# Substitutions in a minibinder against a Priestia megaterium DUF3231 family protein

The target is a DUF3231 family protein from Priestia megaterium.

Target sequence: MEAGNIYFNLKKSIAAKALVNGFKQVTKDKDIHSFMEECLRTASKNINIFSSLLQQENLQSPRLMDAEIINSDVAPFSDKLMVFHAGFLFHLATTYYVAAMITSMRIDVAGHCDASILRDLKTISSFGRIMIKKGWIEKLPRADDRKELSRYPANLSINKKHHAEGDVF

Starting binder sequence: SFLSLLFSSEKGKKLLKQLLKIHSSFTKTLFKMLKEFSKNPNPKNRKILEKKMEKAYEKFFQKMYEFFSQ

Predicted complex (target, then binder):
């Protein structure tokens, strides 16, 4: 059970990394490029952790897809759509890590899923900040103001201040 | 873990199912748009597709915000 969930989530992270690397190569906006670099760091950390878990069990890891990036310097989408899709990928990843965490019988696997959720939520928070900076949504308030947000579209900032908060939004 | 305790309850499992439904509905919408575009993939229809996709992503993020604010 756990090996299948690890493999599935690992495949998704590898695909997300490859896609975001392609977006990074074609964006000209410095803020968006920096956001894509953060996305890559988050995905790479998750890949390393879960790849190591499979190796500890003498199981094959999925093949990396870094060589399968977009082969053109022409952007496949606008900068806005590329950012939106990256944001969606991390929301999706968070959801599937939650599903893996609650179905895991191994405490170490569940703990790594929990850590990956927190890591992805930091990147989702950065997604929200770039959305606000670019004027694509209204400003996200701090977590203690989240009840006042029900009227506006926003990045879903979970209360990271209760875990390992280092940044101000 | 705290998050594991939160989502292991019956309420937590119901919330996870609701969250997965939001993702599935959005993915189906996106695939329908891409399929329709593939029938006539010209620059005019690409611009139309891009505008539709932007609105679909905005709606998805709004639903995610509403979900976590409930």
């Amino acid at each position: 059970m756990e090996a299948g969930n690890i493999y599935f989530n690992l495949k998704k992270s590898i695909a997300a990394k490859a896609l975001v690397n392609g977006f990074k190569q074609v964006t000209k906006d410095k803020d968006i490029h920096s956001f894509m670099e953060e996305c890559l760091r988050t995905a790479s950390k998750n890949i390393n952790i879960f790849s190591s878990l499979l190796q500890q069990e003498n199981l094959q890891s999925p093949r990396l897809m870094d060589a399968e990036i977009i082969n053109s310097d022409v952007a496949p989408f606008s900068d806005k759509l590329m950012v939106f899709h990256a944001g969606f990928l991390f929301h999706l990843a968070t959801t599937y890590y939650v599903a893996a965490m609650i179905t895991s019988m191994r405490i170490d696997v569940a703990g790594h899923c929990d850590a990956s959720i927190l890591r992805d939520l930091k990147t989702i928070s950065s997604f929200g900040r770039i959305m606000i900076k670019k004027g694509w949504i209204e400003k996200l308030p701090r977590a203690d103001d989240r009840k006042e947000l029900s009227r506006y579209p926003a990045n879903l900032s979970i209360n990271k201040k209760h875990h390992a908060e280092g940044d101000v939004f | 873990s705290f998050l594991s305790l939160l989502f292991s309850s019956e309420k937590g499992k119901k919330l996870l199912k609701q969250l997965l439904k939001i993702h599935s509905s959005f993915t189906k919408t996106l695939f329908k748009m891409l399929k329709e575009f593939s029938k006539n993939p010209n620059p005019k229809n690409r611009k139309i597709l891009e505008k539709k996709m932007e609105k679909a992503y905005e709606k998805f993020f709004q639903k995610m915000y509403e979900f976590f604010s409930q």

All structures and binding outcomes described here are computed predictions, not measurements.

## The target surface from Phe88 to Ile102

Trial 1, S4Y+H23N, is predicted to boost binding. In binder helix 1, Ser4 touches target Met101, and the larger tyrosine also reaches Ile102. In helix 2, Asn23 retains the histidine's hydrogen bond to target Thr95 and its contact with Leu92, but gives up packing against His91 and Thr95. Wider coverage of nonpolar surface by Tyr4 may explain the gain, although the binder also repositions and neither substitution is tested alone. This variant becomes the parent, the design on which later trials build.

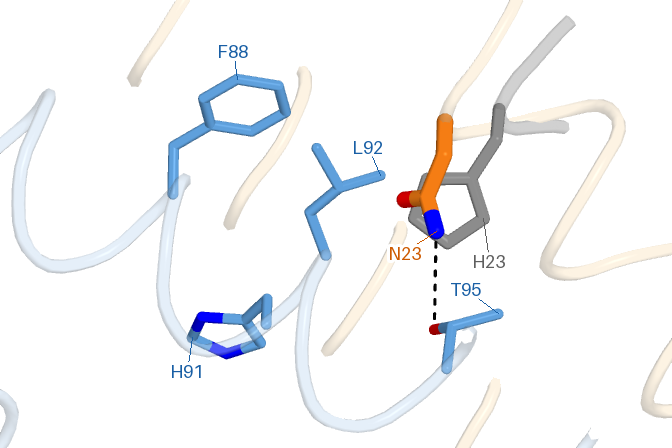
H23N beside target His91, Leu92 and Thr95, with the old side chain in gray, the new one in orange and target residues in blue. Here and below, any dashes link polar atoms that lie close in one sampled model; the text follows the consensus of the predictions, so the two can differ.

In trial 2, F26Q+E58R is predicted to be beneficial. Binder Gln26 lies against target Phe88, as the phenylalanine did, and binder Leu30 joins it as the pose adjusts. In helix 3, Arg58 replaces a salt bridge to target Lys80 with a close approach of like charges. However, it keeps the contact with target Phe84, reaches Glu138 and hydrogen-bonds to the Trp136 backbone. These loop contacts plausibly outweigh the repulsion. Both substitutions are carried forward.

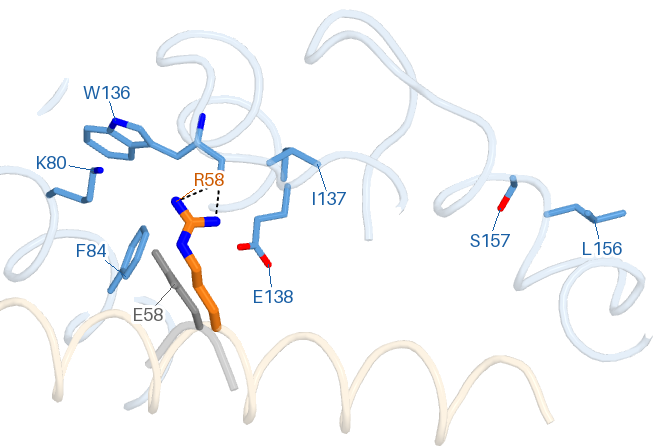
E58R among target Lys80, Phe84, Trp136 and Glu138.

L16F+R58I, in trial 3, is predicted to diminish binding. In binder helix 2, Phe16 still meets target Val98 and Ala99 but trades Ile102 for Thr95, while binder Leu20 loses target Tyr96. Ile58 touches only target Phe84, being too short to match the arginine's reach and unable to form a side-chain hydrogen bond. Either change could be responsible, and the parent stands.

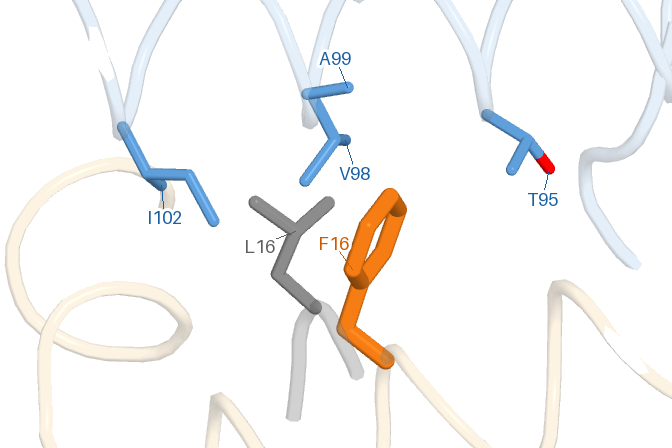
L16F near target Thr95, Val98, Ala99 and Ile102.

## Binder helix 3 and the surroundings of target Phe84

Trial 4, E54Y+F61L, is predicted to be strongly deleterious. No reliable complex emerges, so the new contacts are unknown. In the parent, binder Glu54 forms a salt bridge with target Lys80, and binder Phe61 nestles among target Phe84, Gly87, Phe88, His91 and Phe127. Tyrosine cannot supply the charge, and leucine would probably fill the aromatic site less completely.

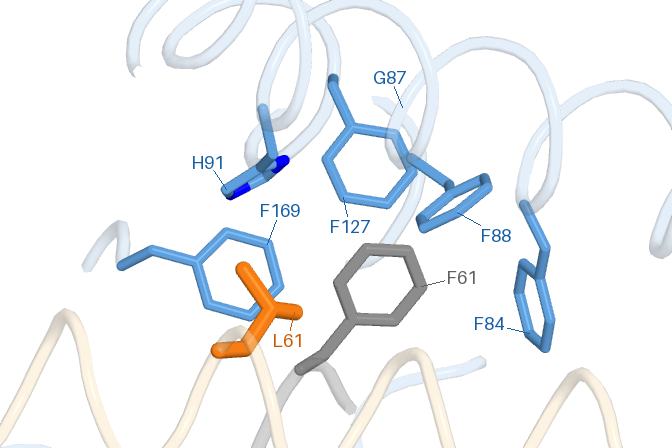
F61L, with the variant laid onto the parent's pose, near target Phe84, Gly87, Phe88, His91 and Phe127.

The Y4V+R58H pair of trial 5 is predicted to diminish binding. Binder Val4 keeps target Met101 but falls short of Ile102. His58 retains target Phe84 and Glu138 without the hydrogen bond to Trp136. Both new side chains are shorter, which suggests that reach matters at one or both positions.

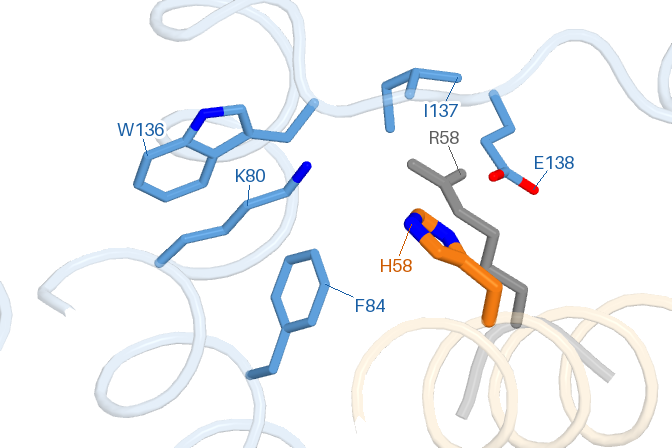
R58H beside target Phe84, Trp136 and Glu138.

For trial 6, E54L+Y65R, the predicted effect is deleterious. Binder Leu54 adds packing against target Leu81 but cannot form the salt bridge with Lys80. Arg65 replaces a tyrosine with no stable contact and only grazes target Glu138, Lys139 and Phe169. The binder moves, and its Arg58 loses both target Phe84 and the Trp136 hydrogen bond. The added nonpolar contact apparently does not make up for these losses.

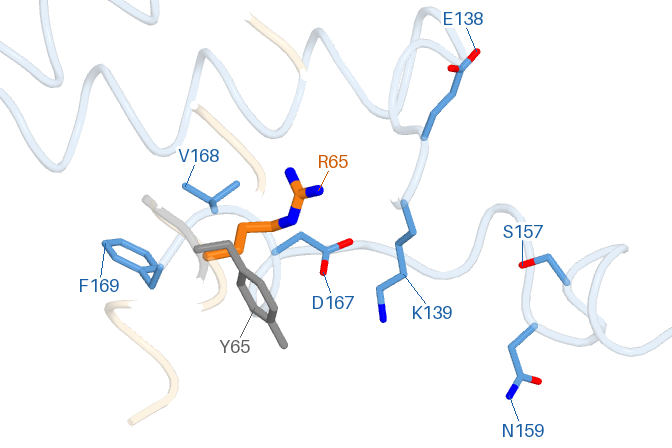
Y65R near target Glu138, Lys139 and Phe169.

Trial 7 combines L16F+R58Q and is predicted to diminish binding. Binder Phe16 again exchanges target Ile102 for Thr95, and binder Leu20 again loses target Tyr96. Gln58 preserves the contact with target Phe84 and the Trp136 hydrogen bond, but not the contact with Glu138. Keeping that hydrogen bond is therefore not enough in this combination, and the parent remains the trial 2 design.

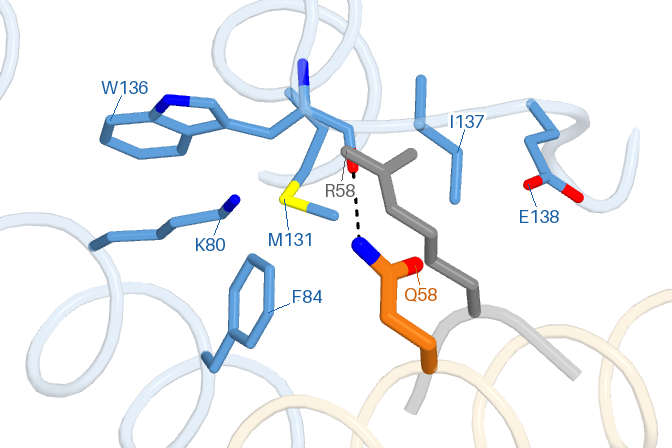
R58Q beside target Phe84, Trp136 and Glu138.

## Contacts along the three binder helices

In trial 8, F2P+L6Y+L49V+F60Y is predicted to boost binding. Binder positions 2, 6 and 49 make no lasting contact with the target before or after substitution. Tyr60 rests against target Phe88 and His91, just as the phenylalanine did. The contacts do not explain the gain, which might arise within the binder's own fold. All four substitutions enter the parent.

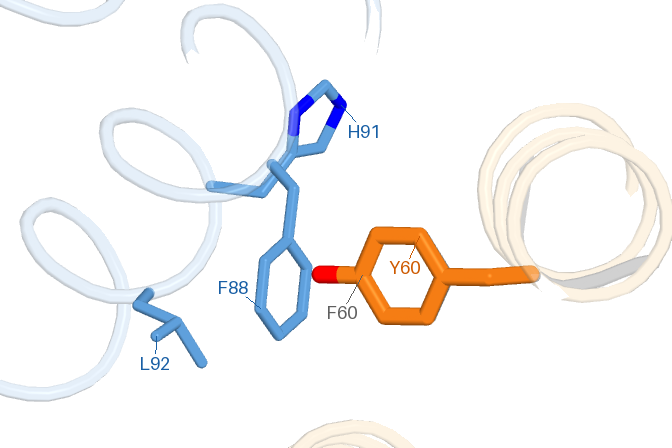
F60Y next to target Phe88, His91 and Leu92.

Y4V+F7V+E50Y+Y57S, in trial 9, is predicted to diminish binding sharply. Binder Val4 loses target Ile102, which Val7 picks up alongside Val98. Tyr50 keeps target Leu81 and adds Pro76, Phe77 and a hydrogen bond to the Ala75 backbone. The greatest loss is at binder position 57, where tyrosine packs against target Leu81, Phe84, His85 and Phe88 and hydrogen-bonds to His85, whereas serine touches only Phe84. Removing this ring is a likely cause, though it is not isolated.

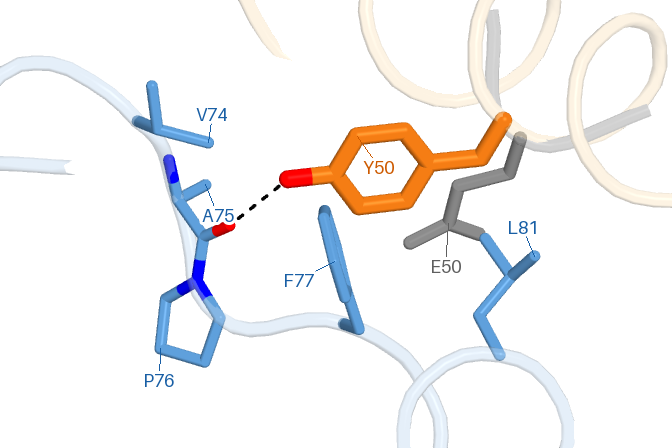
E50Y, with the old binder laid onto the new pose, near target Ala75, Pro76, Phe77 and Leu81.

Trial 10, L3I+Q26R, is predicted to be deleterious. Binder Ile3 keeps the leucine's contact with target Ile117 and adds Met101 and Ile158. Arg26 stays on target Phe88, now bringing a charge to that aromatic surface. The pose changes, but the contacts offer no clear reason for the decline.

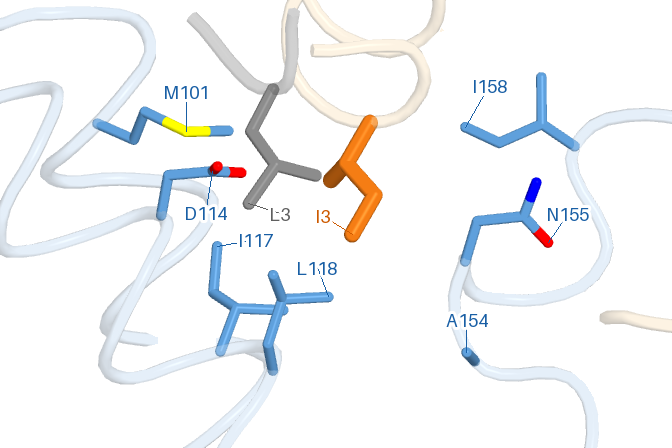
L3I among target Met101, Ile117 and Ile158.

The prediction for L34F+F68L, trial 11, is neutral. Binder Phe34 settles against target Phe77, which the leucine only brushed, and position 68 has no stable contact in either form. Elsewhere, binder Glu54 loses target Phe84 and binder Met64 loses target His91, possibly offsetting the new aromatic contact. The parent is retained.

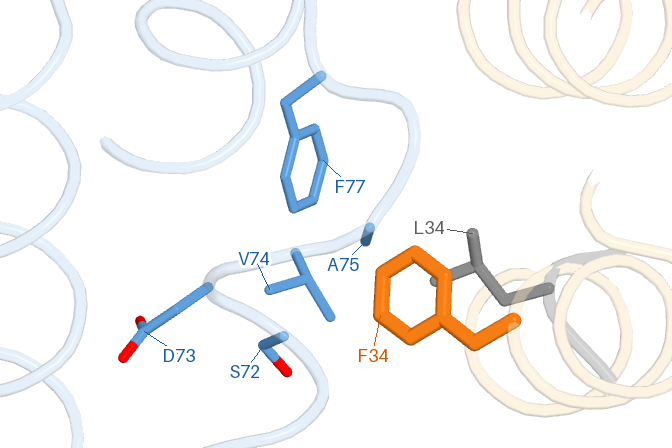
L34F beside target Val74, Ala75 and Phe77.

In trial 12, L30N+R46M+Y57Q+F68L is predicted to be strongly deleterious. The variant cannot be placed on the target with confidence. In the parent, binder Arg46 only skims target Phe77 and binder Phe68 makes no consistent contact, whereas binder Leu30 and Tyr57 both cover target Phe88. Making those two side chains smaller and more polar probably undermines the central packing.

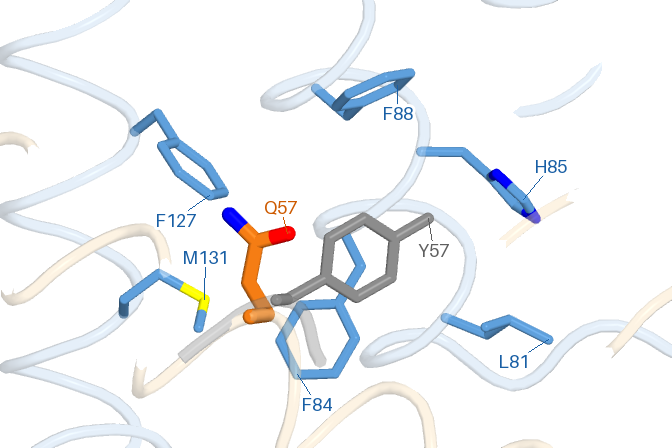
Y57Q near target Leu81, Phe84, His85 and Phe88.

## Target Thr95, Glu138 and the edges of the interface

Trial 13, L16Y+R58F, is predicted to diminish binding greatly. Binder Tyr16 adds target Thr95 to the leucine's contacts with Val98 and Ala99, while Phe58 keeps Phe84 but loses the Trp136 and Glu138 interactions. Binder Leu20 parts from target Tyr96, as in both L16F trials, suggesting that a ring at position 16 displaces helix 2. Each of these trials also replaces Arg58, so the effects cannot be separated.

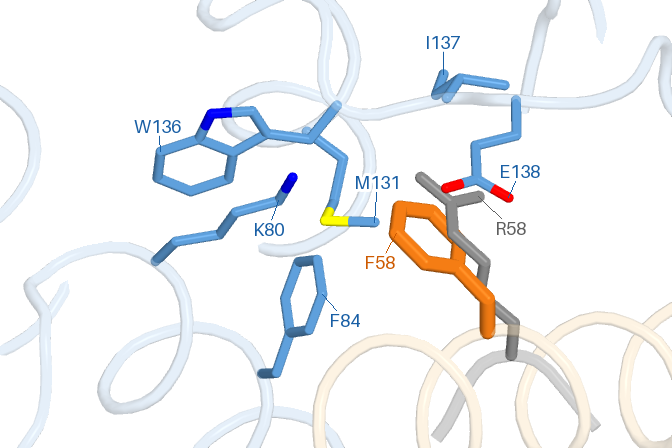
R58F near target Phe84, Trp136 and Glu138.

With N23Q+R58D, trial 14 is predicted to be deleterious. Binder Gln23 retains its predecessor's contact with target Leu92 and hydrogen bond to Thr95, and adds packing against Thr95. Asp58 loses the arginine's interactions and puts a negative charge near target Glu138. Repulsion may contribute to the altered pose, in which binder Tyr60 and Met64 both lose target His91.

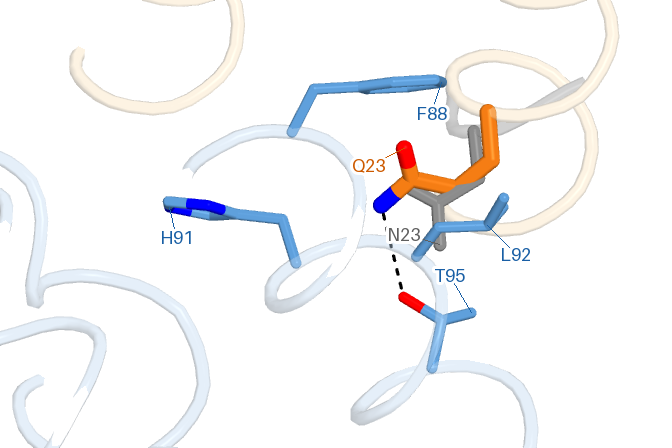
N23Q beside target Leu92 and Thr95.

L3N+Y60F is predicted to be neutral in trial 15. Binder Asn3 leaves target Ile117 for contact with Met101 and a hydrogen bond to Asp114, while Phe60 keeps the tyrosine's partners, Phe88 and His91. Binder Asn23 loses its hydrogen bond to target Thr95, and binder Glu54 no longer packs against target Lys80. The result suggests that position 3 tolerates a polar residue and that the Tyr60 hydroxyl is dispensable. Neither substitution is kept.

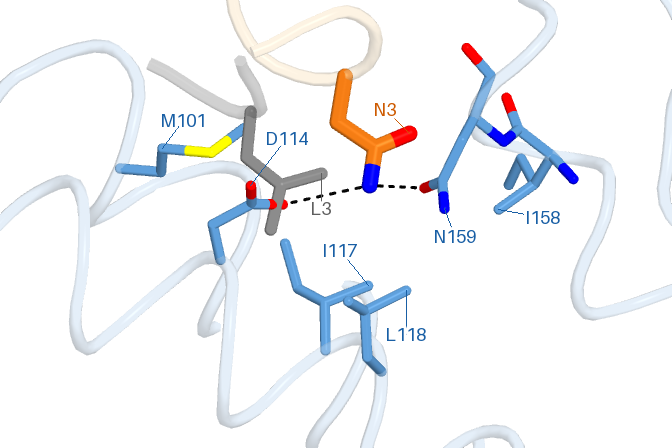
L3N among target Met101, Asp114 and Ile117.

Trial 16, Y4L+T27E, is also predicted to be neutral. Binder Leu4 covers target Met101 and Ile102, as the tyrosine does, so an aromatic ring seems unnecessary there. Binder Thr27 has only marginal contact with target Phe88 and Leu92, whereas glutamate packs against both, forms a salt bridge with Lys12 and hydrogen-bonds to Tyr96. The cost of removing water from the carboxylate may cancel these gains. The parent is unchanged.

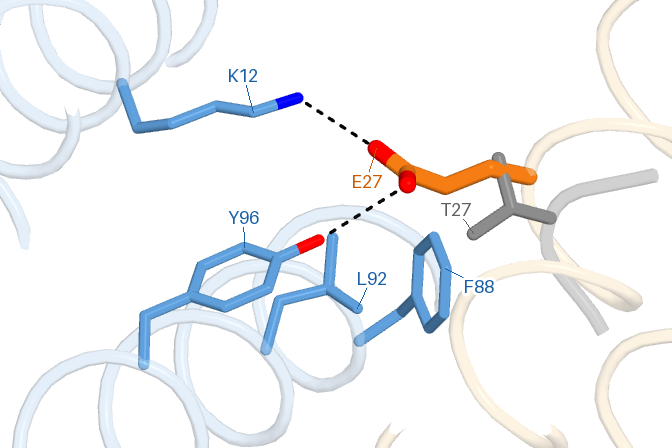
T27E among target Lys12, Phe88, Leu92 and Tyr96.

## Binder positions 57 to 62 and their target partners

In trial 17, Y4L+N45K+R58E+Y60F is predicted to diminish binding. Binder Leu4 and Phe60 preserve the parent's contacts, and position 45 remains without a regular target partner. Glu58 restores the starting salt bridge to target Lys80 but gives up Trp136 and Glu138, and binder Phe61 loses target His91 as the complex rearranges. Because Y4L and Y60F each occur in a neutral variant, R58E is the likeliest cause.

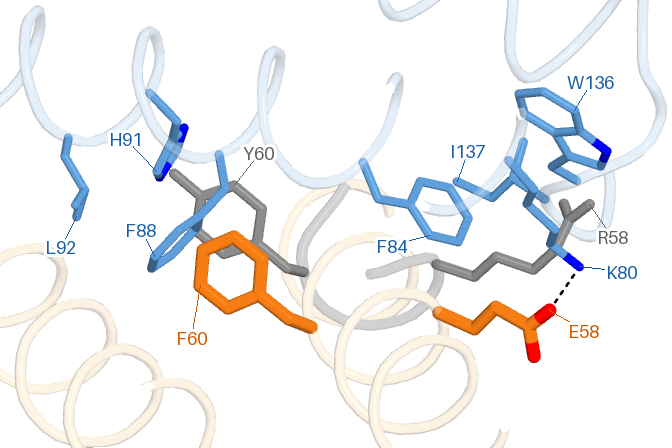
R58E+Y60F near target Lys80, Phe84, Phe88, His91 and Trp136.

Y4W+E50R+Y57F+Q62M, trial 18, is predicted to be deleterious. Despite its size, binder Trp4 touches target Met101 but not Ile102. Arg50 keeps target Leu81 and adds a hydrogen bond to the Pro76 backbone, while Met62, replacing a glutamine with no persistent contact, just reaches target Leu140. Phe57 retains the tyrosine's packing but lacks its hydrogen bond to target His85. The decline is milder than in the trials with Ser57 or Gln57, consistent with the ring doing much of the work.

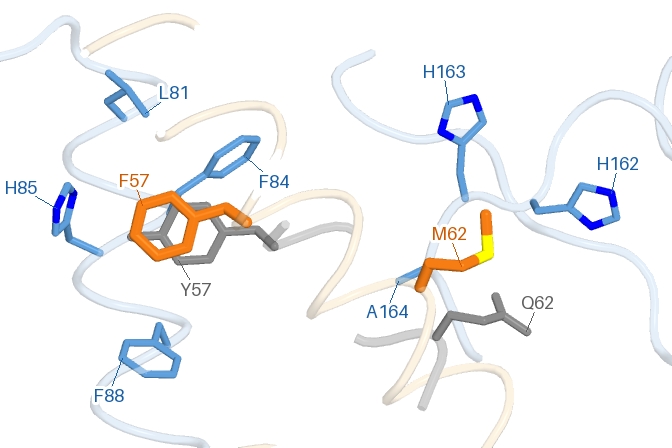
Y57F+Q62M near target Leu81, Phe84, His85 and Phe88.

Trial 19, Y4D+L30M+R58M+F61D, is predicted to be highly deleterious. Binder Asp4 loses target Ile102, Met30 loses Phe88, and Met58 retains only Glu138. Asp61 abandons the aromatic site occupied by the phenylalanine and makes only glancing contact with target Phe169. A small, charged side chain suits that site poorly and probably accounts for part of the loss. The parent stands.

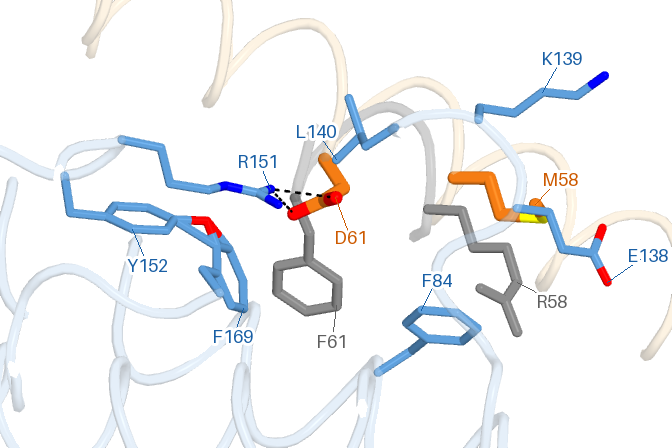
F61D+R58M near target Phe84, Glu138 and Phe169.

## The final interface

The best design is the trial 8 variant, which carries F2P+S4Y+L6Y+H23N+F26Q+L49V+E58R+F60Y. Its interface is modelled with confidence, and it is predicted to bind far better than the starting design.

Final binder sequence: SPLYLYFSSEKGKKLLKQLLKINSSQTKTLFKMLKEFSKNPNPKNRKIVEKKMEKAYRKYFQKMYEFFSQ

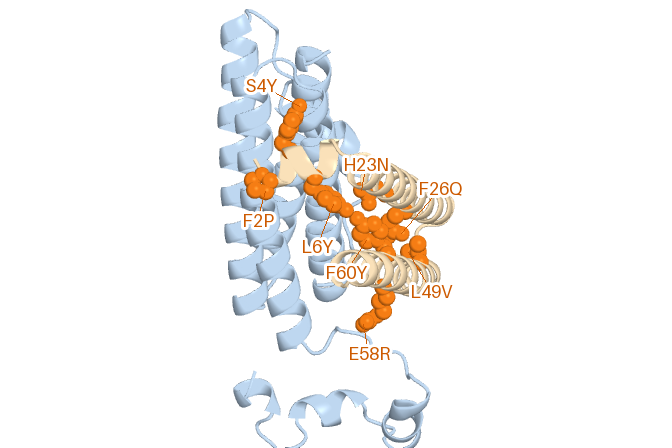
The final complex, with the target in pale blue, the binder in pale orange and side chains that differ from the start as orange spheres.

The predictions favor an aromatic core on binder helix 3, with Tyr57 against target Leu81, Phe84, His85 and Phe88, Phe61 in the site extending to His91 and Phe127, and either tyrosine or phenylalanine at position 60. Beside this core, they favor Glu54 paired with target Lys80, and Arg58 reaching target Trp136 and Glu138 despite the nearby like charge.

On binder helices 1 and 2, the favored pattern is tyrosine or leucine at position 4 to span target Met101 and Ile102, Leu16 and Leu20 over target Thr95 to Ala99, Asn23 facing target Leu92 and Thr95, and Leu30 on target Phe88. Binder positions 3, 27 and 34 appear more permissive, although new contacts there bring no net predicted gain.

The predictions argue against nonaromatic residues at binder positions 57 and 61, loss of the acid at 54, rings at 16 and replacement of Arg58. Because every trial combines substitutions, these preferences remain inferences, best supported where they recur in different combinations.